The target was a winged helix-turn-helix transcriptional regulator from Eubacteriales, possibly a single domain of it. Its site combined hydrophobic side chains on helices, a stretch of strand, and loops rich in charged residues.

Target sequence: MDAARATVKKAGENVFLSQMEYRLLLMFMRNQGKVFTREEILSIVWEDSSQFLHRNTLTVYIKRLRQKLEDNPNEPEILKTIRETGYYIDR

Starting binder, a nanobody: QVQLQESGGGLVQAGGSLRLSCAASGSISSRYSLTWYRQAPGKQREWVATMFRSGVEFYASSVEGRFTLSRDNAKNTVYLQMNSLKPEDTAVYYCNLFQNGQQYWGQGTQVTVSS

Predicted structure:
């Protein structure tokens, strides 16, 4: 873990992001509005793709990001799902 | 219809500070997001920092710890405090307001950091 851990600020407080959460959020922010398929996300964020990642792993990271970004993670307004396609950030 | 006016740019020596303002006028929703981008000559526009509509702030790694967003809701103005400026921060800085599915852009303000 990095000593200067990546964070978002929420109500003036730093909220810690894991390395994978940070990489994922950064990808979305650099390409705001772009719908990324699950396959694209796995290829971009997991640079060492020699390991097979389960689809559940991405879903867990998306859920964790929503808990840190959204007012209500169960009704996301920022990090959205396009059914059967993937995810995007709608700032 | 929303109009954005950036201000606060200028010439500053490395290590110095500037505060950029993005003042919004017109029909501003209570739940907008505001993003700063920058573009250096001959380069692609790059994301700098966002204040999401939830109030969460996120910064590009190149500016983390040096740049700080703040908001004055009474003036519909978002600020970017830029400290410890480096020559690579030289660019035209643009604010982008997003609300109700629509983007609005300012005309940009030049920041020049001399070595």
């Amino acid at each position: 873990m990095d000593a200067a851990r990546a964070t978002v600020k929420k109500a003036g407080e730093n909220v810690f992001l894991s390395q994978m959460e940070y990489r994922l959020l950064l990808m979305f922010m650099r390409n705001q509005g772009k719908v990324f398929t699950r396959e694209e996300i796995l290829s971009i964020v997991w640079e060492d793709s020699s390991q097979f990642l389960h689809r559940n792993t991405l879903t867990v990271y998306i859920k964790r990001l929503r808990q840190k970004l959204e007012d209500n993670p169960n009704e996301p307004e920022i990090l959205k799902t396009i059914r059967e396609t993937g995810y995007y950030i709608d700032r | 219809q929303v109009q954005l006016q950036e201000s606060g740019g200028g010439l500053v020596q490395a290590g110095g500070s500037l505060r950029l303002s993005c003042a919004a006028s017109g029909s501003i929703s209570s739940r907008y997001s505001l993003t700063w981008y920058r573009q250096a000559p001959g380069k692609q526009r790059e994301w700098v920092a966002t204040m999401f509509r939830s109030g969460v702030e996120f910064y590009a790694s190149s500016v983390e710890g040096r740049f700080t967003l703040s908001r004055d809701n009474a003036k519909n103005t978002v600020y970017l405090q830029m400290n410890s400026l480096k020559p690579e921060d030289t660019a035209v800085y643009y604010c982008n307001l997003f609300q109700n599915g629509q983007q609005y852009w300012g005309q940009g303000t030049q920041v020049t950091v001399s070595s």

Numbering ran sequentially along each chain, without an antibody scheme. Every structure and every effect on binding came from computation, with nothing measured.

At the outset, the binder's CDR2 lay along the target's strand at K9 and reached the hydrophobic patch around M29 and L69, while CDR3 met the target's terminal D90 and R91. Each step was built on and compared with the best design so far, the reference.

## Step 1: Positions 35 and 57

T35→R + E57→P was strongly disfavored by the calculation. Binder E57 had shared a backbone hydrogen bond with target K9. Proline, which has no amide hydrogen, kept no steady contact, and the pose shifted. The new R35 only grazed target R91, a like charge.

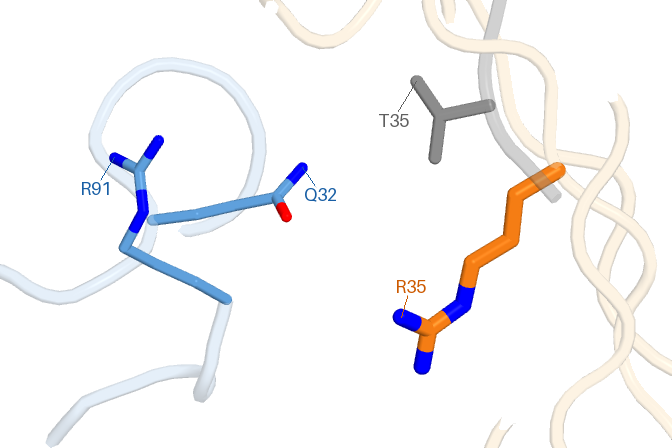
T35→R near target Q32 and R91, with the old side chain gray, the new one orange and target residues blue. In every panel, a dashed line is a polar contact in that particular model; the description keeps to bonds found in a majority of the models.

## Step 2: Positions 33, 57 and 59

S33→L + E57→A + Y59→M was predicted to be very damaging. Binder S33 had rested against target R91 and E57 against target K9, while Y59 had no stable partner. The variant could not be placed reliably, so the cause stayed unclear.

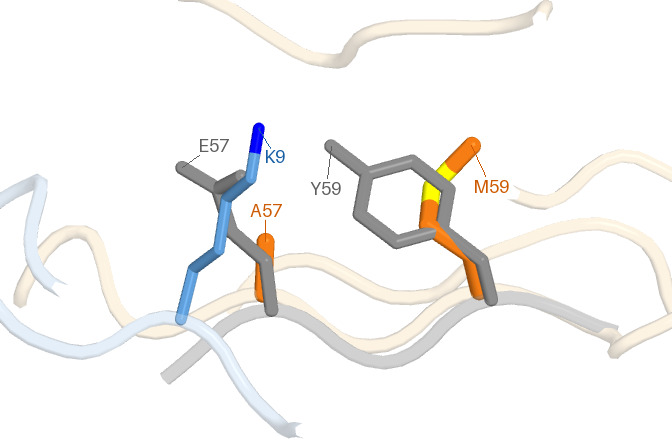
E57→A + Y59→M near target K9, laid onto the reference pose.

## Step 3: A stretch of CDR2

The calculation disfavored S54→P + G55→E + E57→D. Binder D57 kept the backbone bond to target K9, and E55 added one to target A11. But P54 lost serine's hydrogen bond to the target's L69 backbone, and the shorter D57 no longer leaned on K9. These losses may have outweighed the extra backbone pairing.

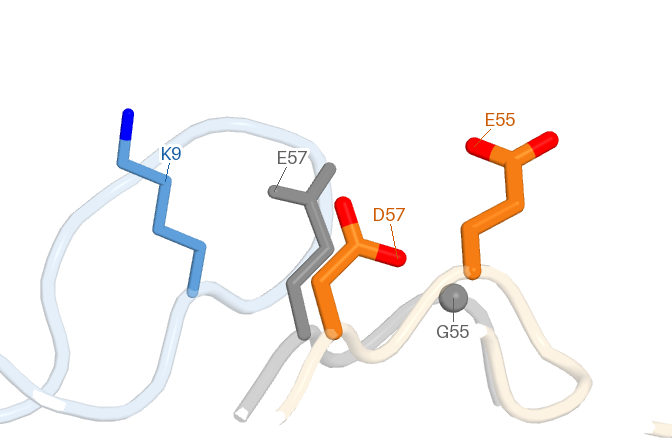
E57→D + G55→E beside target K9.

## Step 4: Positions 33 and 52

S33→Y + F52→D was heavily disfavored, and no dependable pose emerged. Binder F52 had nestled among target M29, L69, I78 and R91. Burying a carboxylate in such greasy surroundings was plausibly costly, though the tyrosine may also have contributed.

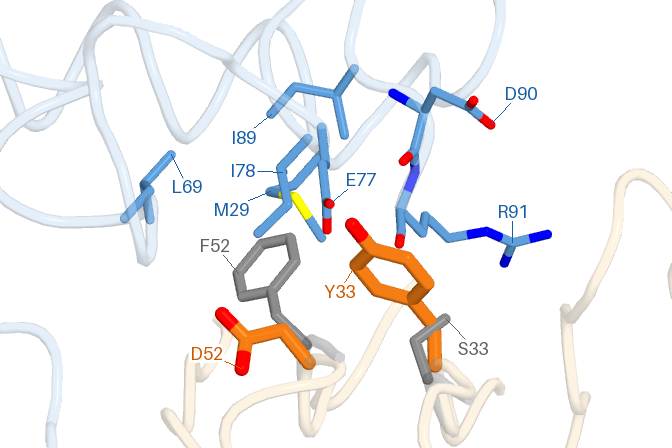
F52→D + S33→Y laid onto the reference pose, near target M29, L69, I78 and R91.

## Step 5: Two serines and a glutamine

A large predicted penalty came with S33→A + S54→F + Q103→Y. The substitutions removed the binder side chains that had hydrogen-bonded to the target's L69 backbone (S54) and to its R91 (Q103). With the placement uncertain, no single culprit could be named.

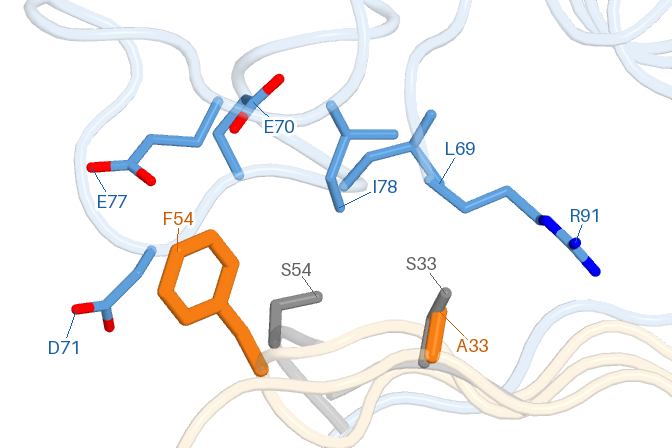
S54→F + S33→A near target L69, E77, I78 and R91.

## Step 6: Positions 56, 98 and 103

V56→T + F98→Y + Q103→E was predicted to be advantageous and became the reference. Binder E103 turned a hydrogen bond with target R91 into a salt bridge, and the hydroxyl of Y98 reached target D90. T56 sat more loosely than valine against target V8, K10 and L69. Better polar pairing at the target's terminus was a likely reason, but the three substitutions shared the credit.

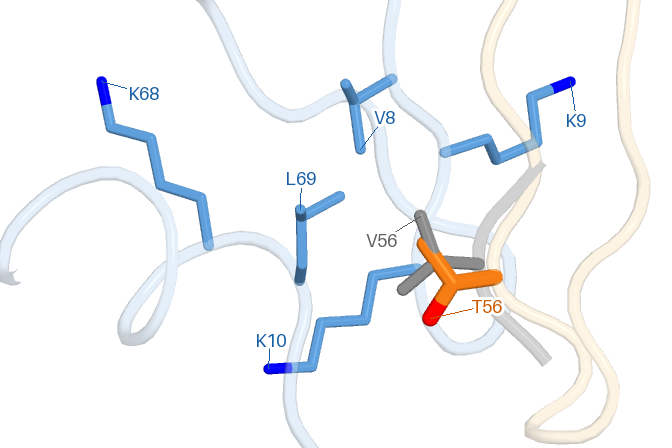
V56→T among target V8, K9, K10 and L69.

## Step 7: Positions 33, 52 and 58

The calculation strongly disfavored S33→Y + F52→I + F58→W and left the binder's position unresolved. Binder F58 had fitted among target V8, L17, Y22, L25 and M29, where tryptophan may have been too bulky. Tyrosine also replaced a small serine that had bonded to the target's R91 backbone.

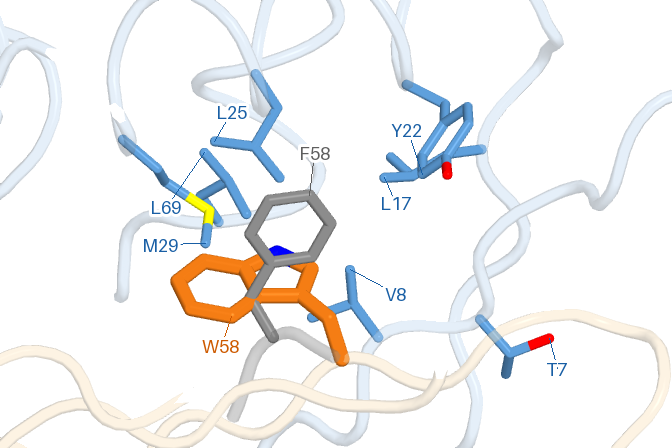
F58→W among target V8, L17, Y22, L25 and M29.

## Step 8: Positions 33, 58 and 59

S33→Y + F58→W + Y59→R was likewise predicted to be severely damaging, with no trustworthy pose. Binder Y59 had been pairing with the backbone of target T7. Since the two bulky substitutions from step 7 recurred, little could be concluded about the arginine.

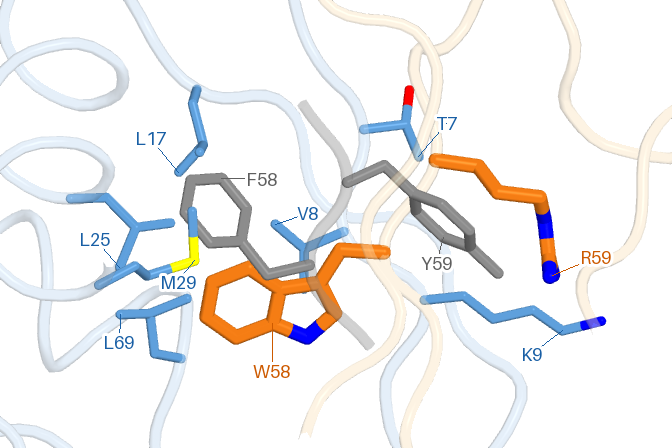
F58→W + Y59→R near target T7, V8, L25 and M29.

## Step 9: Positions 33, 52 and 103

S33→Y + F52→L + E103→Y was sharply disfavored. It removed the binder's acidic partner for target R91 and the ring that had lain against target M29 and I78. Like every variant carrying Y33, it gave no credible pose, although that tyrosine was never tested alone.

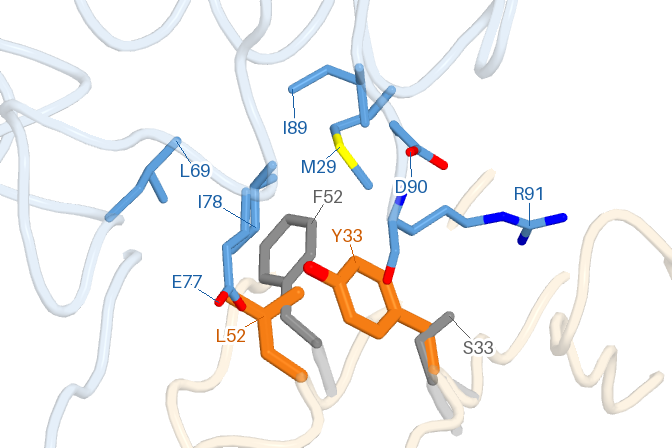
S33→Y + F52→L laid onto the reference pose, near target M29, I78 and R91.

## Step 10: Two phenylalanines

F52→L + F58→Y was predicted to do great damage. Binder L52 held on to target I78 and R91 but lost M29. Y58 left target L17, Y22 and L25 for L69 and I78, perhaps because its hydroxyl fitted poorly in the original hydrophobic recess.

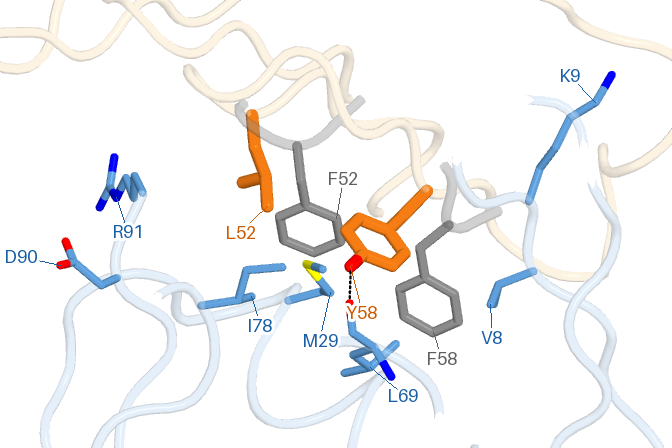
F58→Y + F52→L near target V8, M29, L69, I78 and R91.

## Step 11: Positions 53, 59 and 103

The calculation heavily disfavored R53→I + Y59→N + E103→L. Binder R53 had hydrogen-bonded to the backbone of target E77, D90 and R91, whereas isoleucine merely lay against target I78. N59 and L103 found no lasting partners. Losing so much polar anchoring probably explained the result.

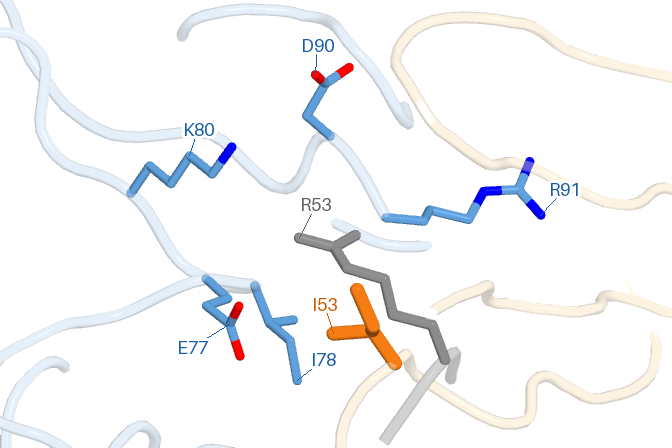
R53→I near target E77, I78, D90 and R91.

## Step 12: Positions 50 and 98

T50→D + Y98→V was predicted to be highly damaging. Binder D50 did form a salt bridge with target R91, but it also placed a charge against target M29, and V98 lost tyrosine's bond to target D90. Binder S33, F52 and R53 each lost a contact with the target's terminus, so the new ion pair apparently could not repay the disruption.

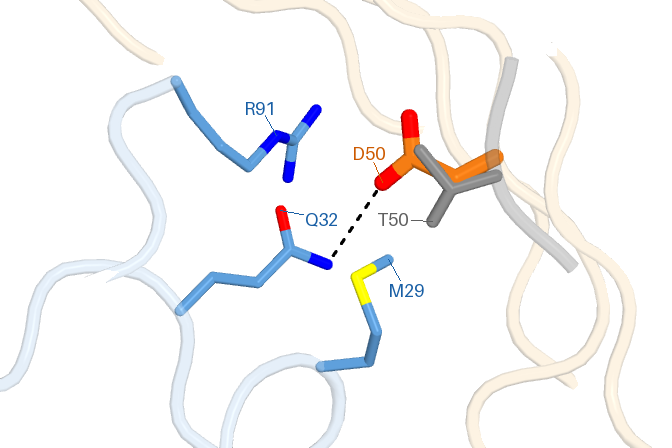
T50→D near target M29, Q32 and R91.

## Step 13: Position 59

Y59→R was favored by the calculation and became the reference. Where tyrosine had paired backbone to backbone with target T7, arginine made a different hydrogen bond to it, and binder E64 gained bonds to T7 as well. This network seemingly outweighed contacts lost at target R91 and Q32. The result also suggested that step 8 had suffered from its other substitutions.

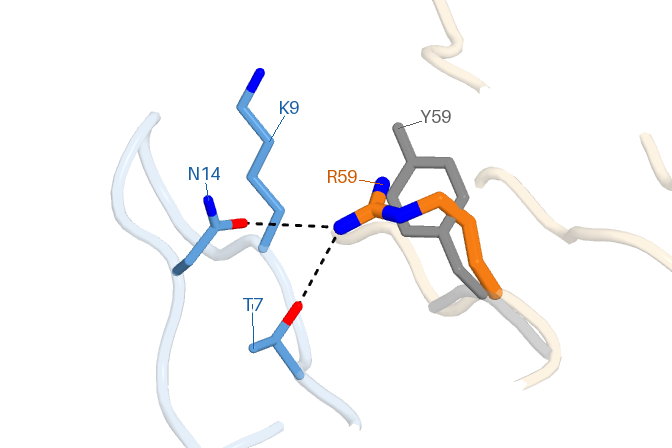
Y59→R near target T7, K9 and N14.

## Step 14: Positions 53 and 57

R53→E + E57→W was strongly disfavored, and the model settled on no reliable pose. Binder R53 had formed a salt bridge with target D90, so the charge reversal probably brought repulsion from D90 and target E77. The tryptophan's share, beside target K9, could not be separated.

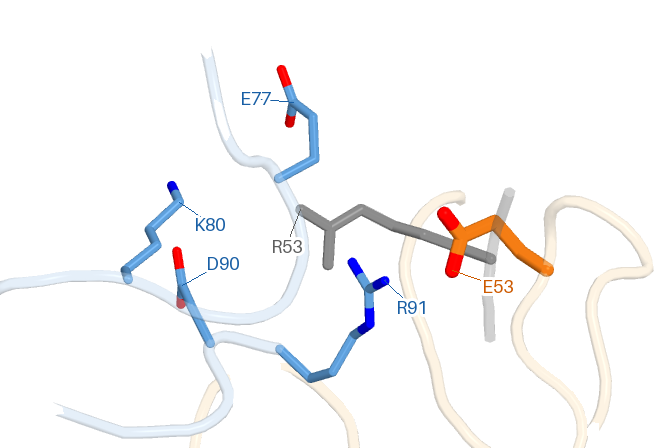
R53→E near target E77, K80, D90 and R91.

## Step 15: Positions 52 and 58

F52→H + F58→M was predicted to be advantageous, and the pair was carried forward. Binder H52 gave up target M29 and L69 but kept I78 and added a hydrogen bond to the target's D90 backbone. Flexible M58 covered target V8, L25, M29 and L69, while binder R53 gained a salt bridge with target E77. The two substitutions may have complemented each other, methionine filling the patch as histidine bonded at its rim.

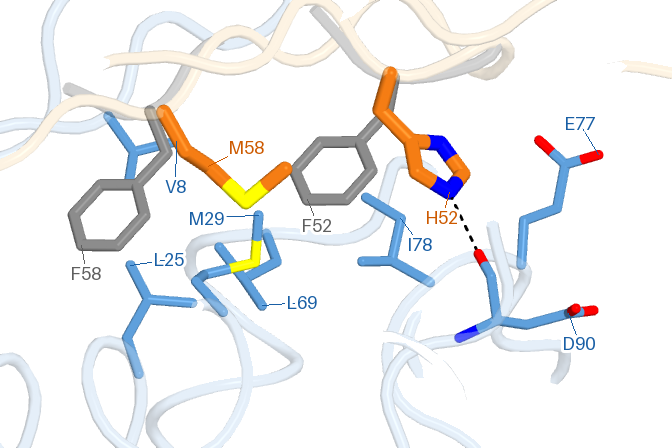
F58→M + F52→H near target V8, L25, M29, L69, I78 and D90.

## Step 16: Positions 31, 54 and 59

R31→H + S54→K + R59→Q was predicted to be tolerated, without gain, and the reference stayed. Binder K54 formed a salt bridge with target E77 while positions 31 and 53 lost theirs, possibly an even trade. Q59 still held target T7, now backbone to backbone.

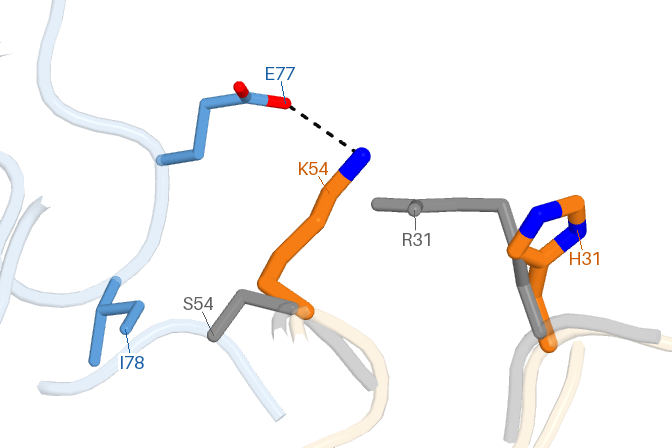
S54→K + R31→H near target E77 and I78.

## Step 17: Position 98

The calculation was essentially indifferent to Y98→F, so tyrosine was kept. Both rings lay against target R91, and the reference's Y98 no longer bonded to target D90. In this setting the hydroxyl appeared dispensable.

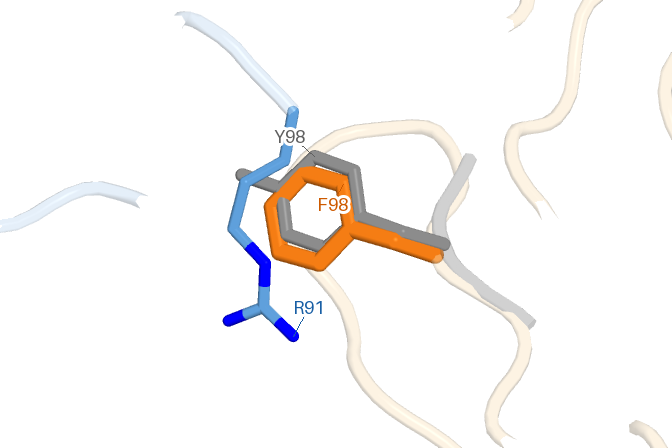
Y98→F against target R91.

## Step 18: Position 59

R59→Q was predicted to be tolerated but brought no advantage, and arginine remained. Binder Q59 bonded to the backbone of target A6 and T7, while binder E64 moved its hydrogen bonding from T7 to A6. A positive charge thus seemed unnecessary at position 59.

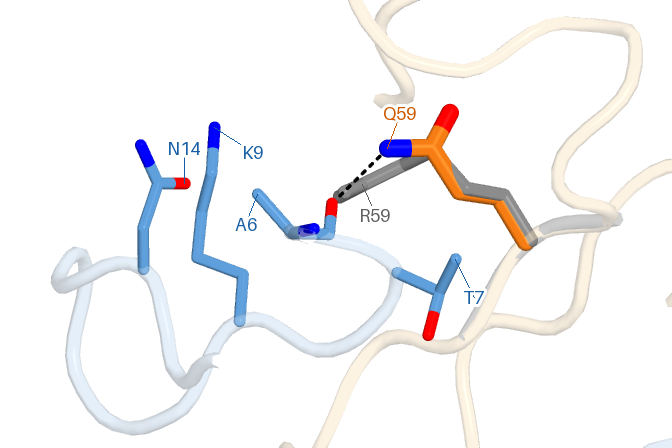
R59→Q near target A6, T7, K9 and N14.

## Step 19: Positions 56 and 57

T56→W + E57→W was disfavored by the calculation. Binder W57 preserved both the backbone bond and the packing with target K9. W56 spread over target V8, K10, M29, L69 and I78, but lost threonine's bond to the L69 backbone, and binder M58 lost L69 as well. The added bulk may have disturbed an already good fit.

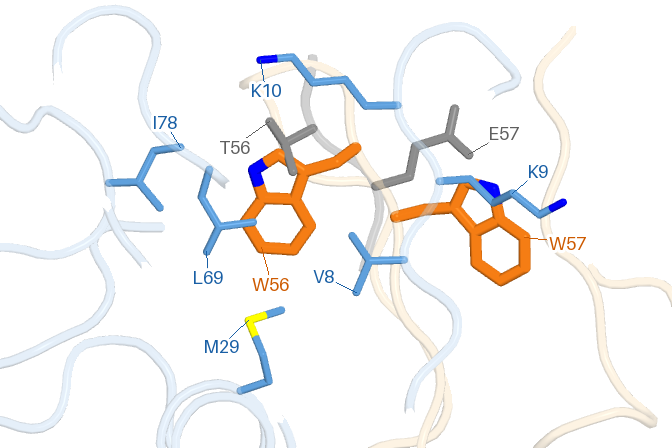
T56→W + E57→W near target V8, K9, K10, M29, L69 and I78.

## What the target asked of a binder

The best design was that of step 15, carrying F52→H + V56→T + F58→M + Y59→R + F98→Y + Q103→E. The calculation favored it greatly over the start and modelled its interface with confidence.

Final sequence: QVQLQESGGGLVQAGGSLRLSCAASGSISSRYSLTWYRQAPGKQREWVATMHRSGTEMRASSVEGRFTLSRDNAKNTVYLQMNSLKPEDTAVYYCNLYQNGQEYWGQGTQVTVSS

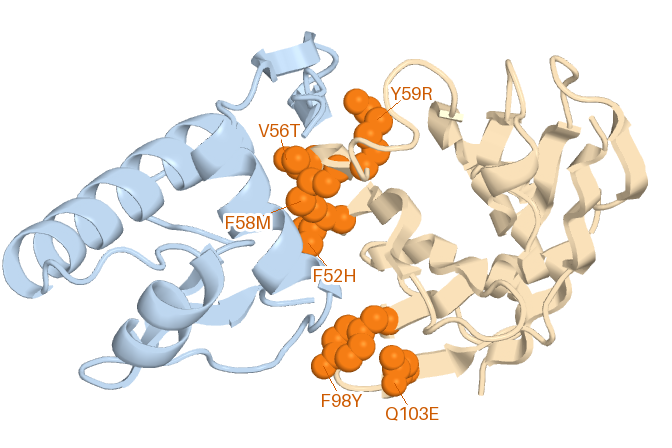
The final complex, with the target pale blue, the binder pale orange and the side chains that differ from the start as orange spheres.

The predictions favored nonpolar cover for the target's V8, L25, L26, M29 and L69, supplied by binder M58, W47 and T50, with H52 bridging target I78 and the D90 backbone. Along the target's strand, they favored a backbone bond from binder position 57 to K9, and a long polar residue at 59, arginine or glutamine, working with binder E64 near target T7. At the charged loops, they favored binder R53 facing target E77 and D90, while target R91 was met by a ring at binder position 98, N96 and the acidic E103.

The combinations to avoid, by these predictions, put acids at binder positions 50, 52 or 53, aliphatic residues at 52 or 53, prolines at 54 or 57, tryptophan at 56, or larger rings at 58. They also included those that replaced S33 or put a hydrophobic residue at 103. None of these substitutions was tested alone, so each warning remained an inference.